Researcher: The surface in question, on bacterial cytidylate kinase, spans a glycine-rich loop and neighbouring helices.

The target is MAQTIISVSREFGSGGHVMAEKIAKDHNLKFYDRHILDEIATENNMRVEVLEKYDEKPRNAFLSRRVGTFSNSTEEILAEMQFNFIRKKADSGESFVIVGRCAETVLSGHSGLISIFVVGDELTKIDRIKTVYNLDESDAIAKIRRHDKKRKQYHNRHSSFRWGDSRYYDVCINSSKLGLERTGAALESYIKERINQMK

The starting nanobody is QVQLVESGGGLVQAGGSLRLSCAASGFTSFIIAMAWYRQAPGKEREWVAAIDYDEEEPKYADSVKGRFTISRDNAKNTVYLQMNSLKPEDTAVYYCYVLTDRHYWGQGTQVTVSA

Numbering is sequential along each chain, not by antibody convention.

Modeller: However plausible, all the structures and binding effects are computed, not measured. Each candidate modifies the reference, the best design so far. Replacements are in the binder, and the residues they contact are the target's.

Researcher: What is your verdict on Ile31Phe with His103Thr: help, hindrance or neither?

Modeller: A predicted hindrance. Position 31 in CDR1 only grazes Val18 either way. In CDR3, the shorter threonine loses histidine's hydrogen bond to Asp127. The binder's framework residues Tyr37 and Trp47 also lose backbone hydrogen bonds, though neither replacement can be singled out.

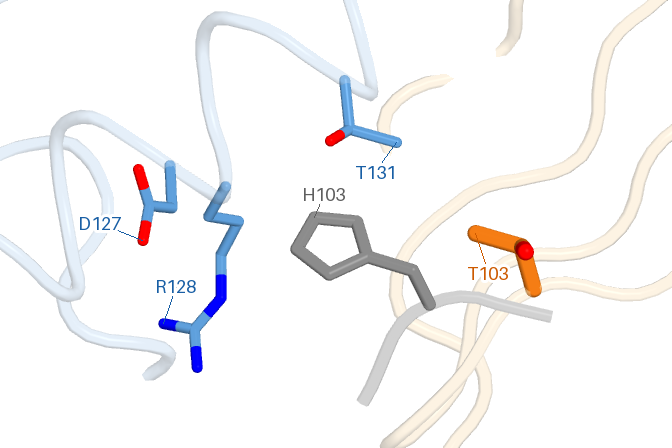
His103Thr near target Asp127 and Thr131, with the old side chain gray, the new orange and target residues blue. Throughout, dashed lines are the polar contacts of just the one model drawn; the discussion ignores those that don't recur across predictions.

Researcher: Does Ser29Asn with Tyr97Thr and Leu99Asp make a weaker or stronger partner?

Modeller: Neither, the predictions suggest. Position 29 leaves Lys22, and the smaller, polar CDR3 residues give up packing around Val132. A new salt bridge from binder Arg72 to Glu21 may compensate.

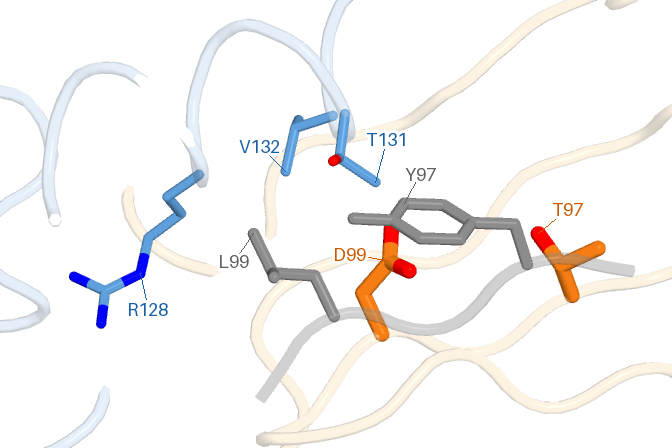
Leu99Asp and Tyr97Thr near target Arg128, Thr131 and Val132.

Researcher: Do Leu99Gly and Asp101Gly enhance binding?

Modeller: No, they reduce predicted binding. Leu99 packs against Arg128 and Val132, while Asp101 touches Gly179 and hydrogen-bonds to the Leu180 backbone. The glycines keep none of this and may also loosen CDR3.

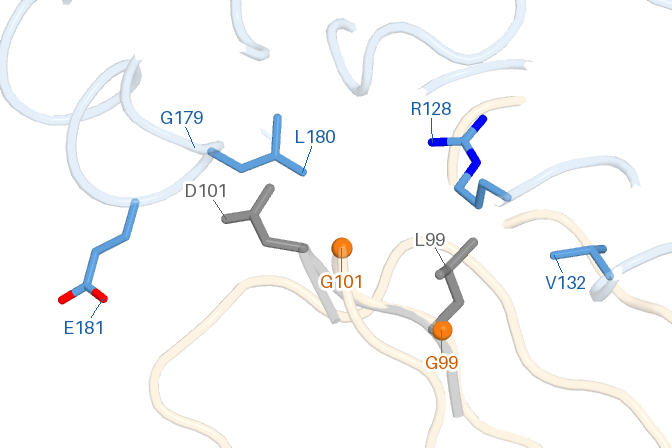
Asp101Gly and Leu99Gly near target Arg128, Val132 and Leu180.

Researcher: How would you judge Ala33Met with Leu99Val?

Modeller: A hindrance, as modelled. Methionine extends alanine's Val132 contact to Thr131, but valine loses leucine's packing. The binder shifts and loses framework hydrogen bonds, perhaps to accommodate the longer side chain.

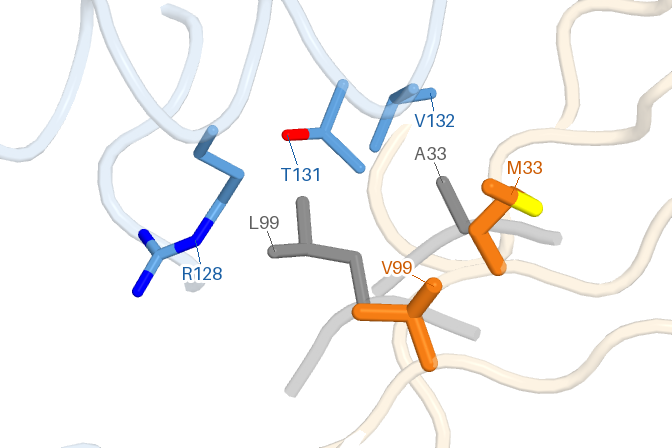
Ala33Met and Leu99Val near target Arg128, Thr131 and Val132.

Researcher: Is binding weaker or stronger with Phe30Leu and Tyr97Leu?

Modeller: Predicted to be neither. Leu30 loses Glu181 but keeps phenylalanine's contacts with Val18, Met19, Lys22 and Leu180, so this largely hydrophobic patch seems not to need a ring. Leu97 merely brushes Thr131, where tyrosine packs against it and Val132.

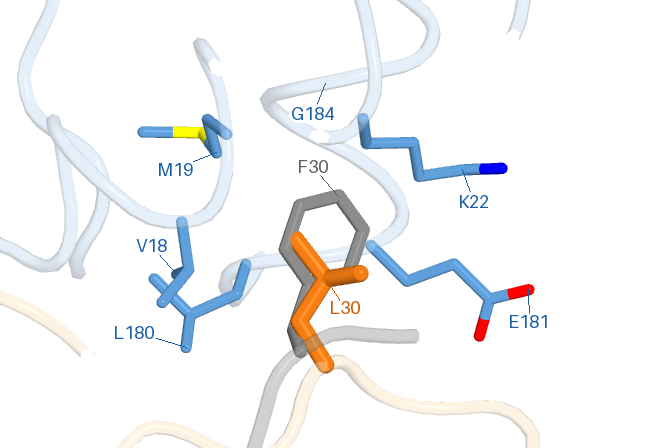
Phe30Leu near target Val18, Met19, Lys22 and Leu180.

Researcher: Do Tyr53Leu and Glu56Ile, in CDR2, improve binding?

Modeller: Yes, predicted binding improves, and this becomes the reference. Position 53 stays peripheral. Isoleucine keeps glutamate's His35 contact and adds His17, plausibly offering their rings a better nonpolar surface. Binder Asp52, Asp54 and Leu99 gain packing too, although two framework hydrogen bonds disappear.

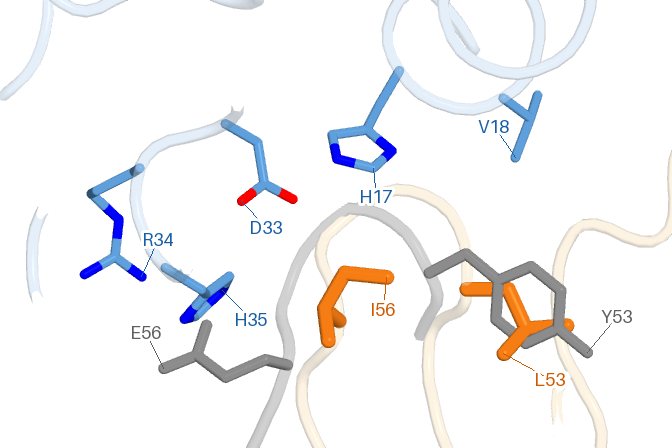
Glu56Ile and Tyr53Leu near target His17, Val18 and His35.

Researcher: Are Phe30Ile and Asp101Ser a help or a hindrance?

Modeller: A predicted help, and both carry forward. Ile30 keeps all of phenylalanine's partners and adds a backbone hydrogen bond to Glu181. Position 101 has no stable contact in either design. Binder Asp54 gains a hydrogen bond to the Gly16 backbone, so some benefit may be indirect.

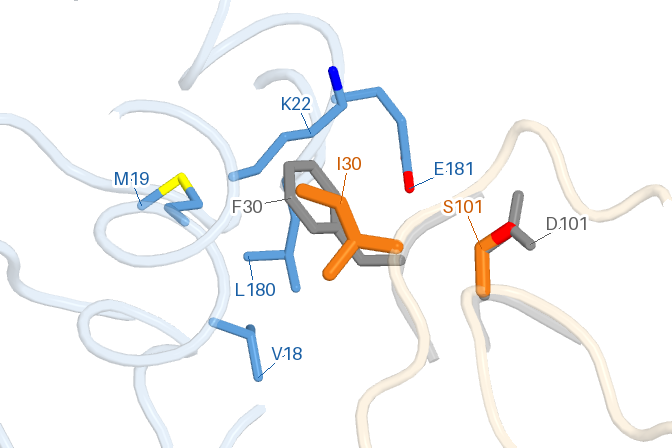
Phe30Ile and Asp101Ser, with target Val18, Met19, Leu180 and Glu181.

Researcher: Do Asp54Leu, Ile56Leu and Glu57Ile weaken or strengthen the pairing?

Modeller: They greatly weaken it in the prediction, leaving no reliable binding arrangement. In the reference, Asp54 hydrogen-bonds to the backbone from Gly15 through Val18, Ile56 lies against the two histidines, and Glu57 bonds to Tyr133 and Lys143. Hydrocarbon side chains cannot supply those polar links.

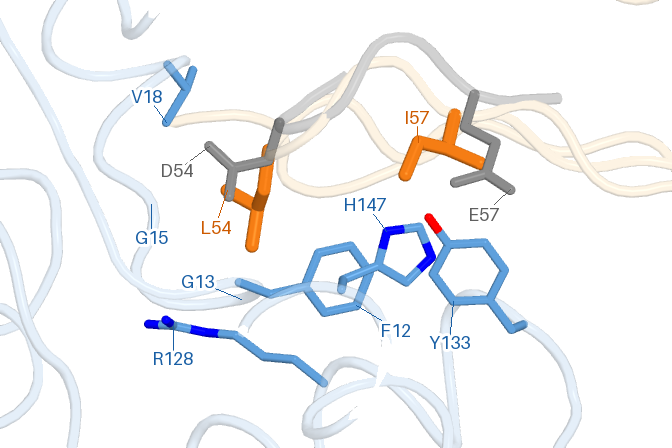
Asp54Leu and Glu57Ile, with target Gly15, Val18 and Tyr133.

Researcher: Is binding enhanced by Leu53Phe with Leu99Asp?

Modeller: No, predicted binding falls sharply. Position 53 still skims His17, Val18 and Glu21. Aspartate packs on Val132, which leucine now only grazes, and binder Glu57 loses Tyr133. The contacts hardly explain so large a drop, especially as Leu99Asp is tolerated in an earlier combination.

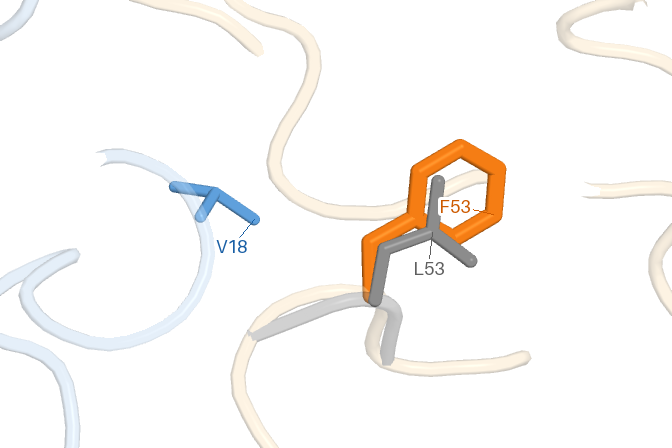
Leu53Phe near target Val18.

Researcher: What is your verdict on Ile32Glu, Asp54Leu and Glu55Leu?

Modeller: A severe predicted hindrance, with no trustworthy placement of the binder. Glutamate puts charge where Ile32 packs against Arg128 and Leu180. The leucines remove the carboxylates that hold the glycine-rich loop and, at 55, form salt bridges with Arg10 and Arg151. Any of these could contribute.

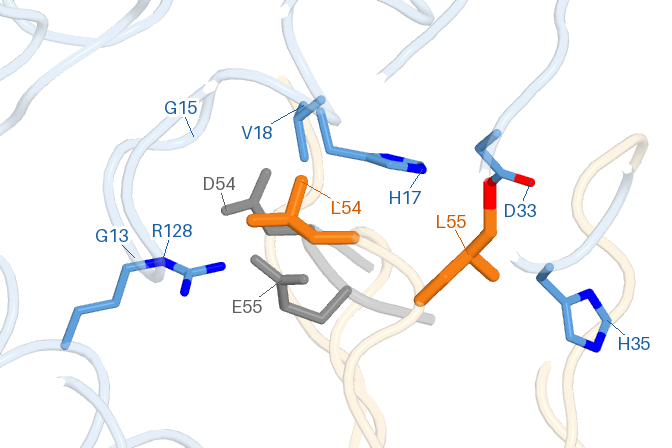
Asp54Leu and Glu55Leu, with target Gly15, His17 and His35.

Researcher: Is a variant with Ile31Leu, Asp52Gly and Glu55Asp weaker or stronger?

Modeller: Much weaker, as computed. Position 31 remains marginal. Glycine loses Asp52's hydrogen bond to Tyr133 and its packing there and on Val132. Asp55 keeps Arg10 but loses Arg151 and Phe12, suggesting that reach matters alongside charge.

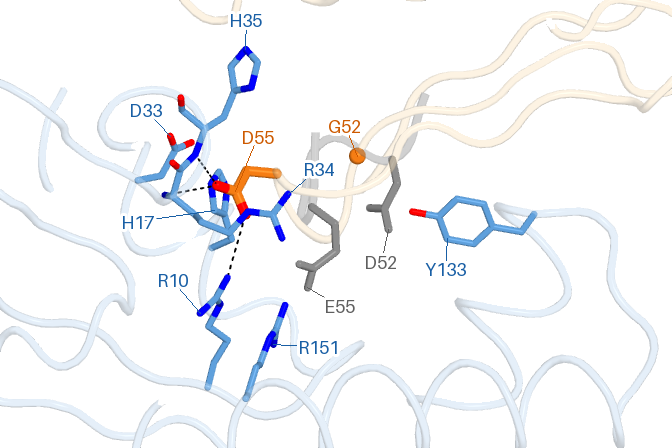
Glu55Asp and Asp52Gly near target Arg10, Tyr133 and Arg151.

Researcher: Do Ser29Gly and Asp54Leu enhance binding?

Modeller: No, predicted binding drops steeply, again without a credible bound position. Ser29 only brushes Glu181, so suspicion falls on Asp54Leu, although it never appears alone. Glycine-rich loops like this typically cradle phosphate with their backbone NH groups, a role a carboxylate can imitate and leucine cannot.

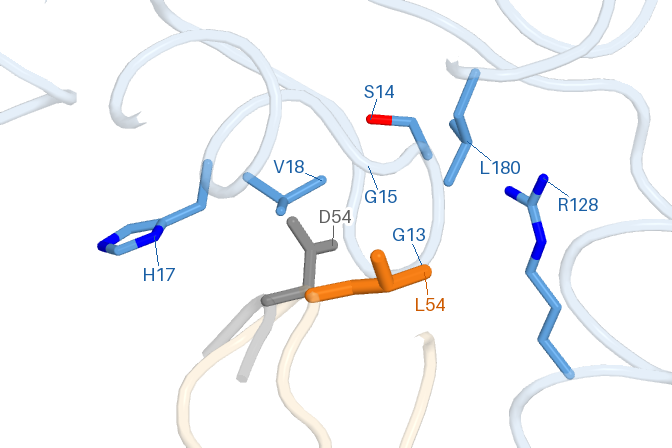
Asp54Leu, with target Gly15, His17 and Val18.

Researcher: Do Thr28Gly, Glu55Met and Glu57Ile help or hinder?

Modeller: They hinder badly, by prediction. Position 28 hardly meets Glu181 either way. Met55 retains Phe12 but loses both arginine salt bridges. Ile57 has a backbone hydrogen bond to Tyr133 but loses Lys143. Removing two negative charges from this basic region is the likely cost.

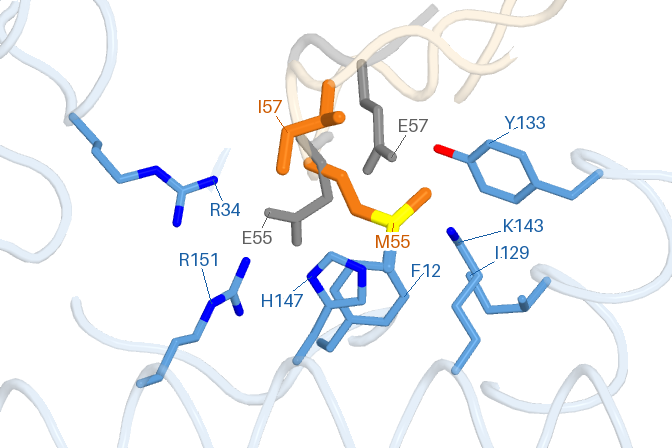
Glu55Met and Glu57Ile near target Phe12, Tyr133, Lys143 and Arg151.

Researcher: Do Ser29Asp, Ile56Leu and Pro58Thr make a weaker or stronger partner?

Modeller: A stronger one, as modelled, and the new reference. Asp29 packs against Glu181 despite their like charges, Leu56 keeps His17 but loses His35, and position 58 has no stable contact either way. These contacts explain little. Gains elsewhere may matter: binder Trp47 and Ala50 re-engage Val132, while Glu55 trades Arg10 for the Gly13 backbone.

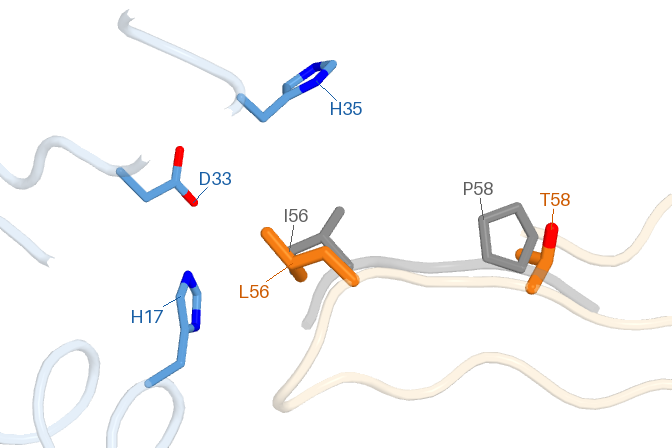
Ile56Leu and Pro58Thr, with target His17, Asp33 and His35.

Researcher: Do Asp29Ser, Ile30Phe and Leu56Gly improve binding?

Modeller: No, predicted binding is about the same, so the reference stays. Serine keeps the Glu181 contact without the like charge, and phenylalanine matches isoleucine's contacts. Gly56 loses His17, while binder Glu55 regains Arg10, so the effects may cancel.

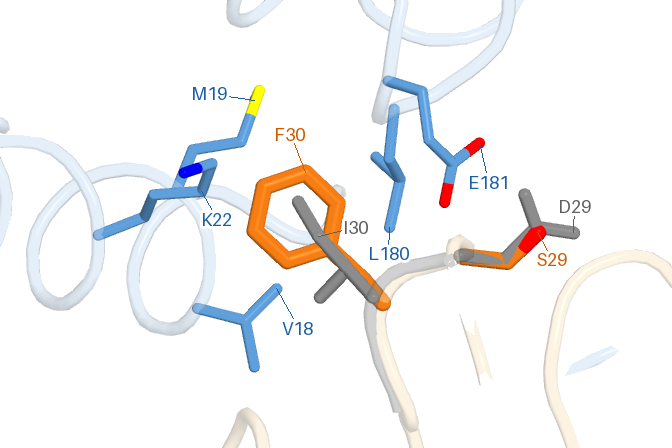
Ile30Phe and Asp29Ser near target Val18, Leu180 and Glu181.

Researcher: Which design is best overall?

Modeller: The one carrying Ser29Asp, Phe30Ile, Tyr53Leu, Glu56Leu, Pro58Thr and Asp101Ser. It is predicted to bind far better than the starting nanobody, with a confidently modelled interface.

Its sequence is QVQLVESGGGLVQAGGSLRLSCAASGFTDIIIAMAWYRQAPGKEREWVAAIDLDELETKYADSVKGRFTISRDNAKNTVYLQMNSLKPEDTAVYYCYVLTSRHYWGQGTQVTVSA

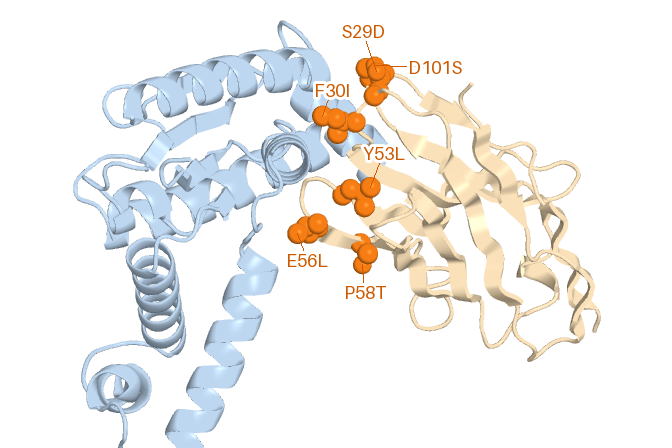
The final complex, with the target pale blue, the binder pale orange and side chains that differ from the start as orange spheres.

Researcher: What does this target want from a binder?

Modeller: The predictions favor an acidic CDR2: Asp54 against the glycine-rich loop's backbone, Glu55 reaching Arg151, Glu57 paired with Lys143, and Asp52 bonded to Tyr133. They favor hydrophobic packing alongside, with isoleucine, leucine or phenylalanine at 30 against Val18, Met19 and Leu180, Ile32 against Arg128 and Leu180, and Ala33 and Trp47 around Val132. Positions 29, 56 and 97 look more permissive.

They disfavor combinations that bring bulk to 33, phenylalanine to 53 or paired glycines to CDR3. Above all, they argue against removing or shortening those four acidic side chains: every candidate that does so is predicted to bind far worse, though each also carries other replacements.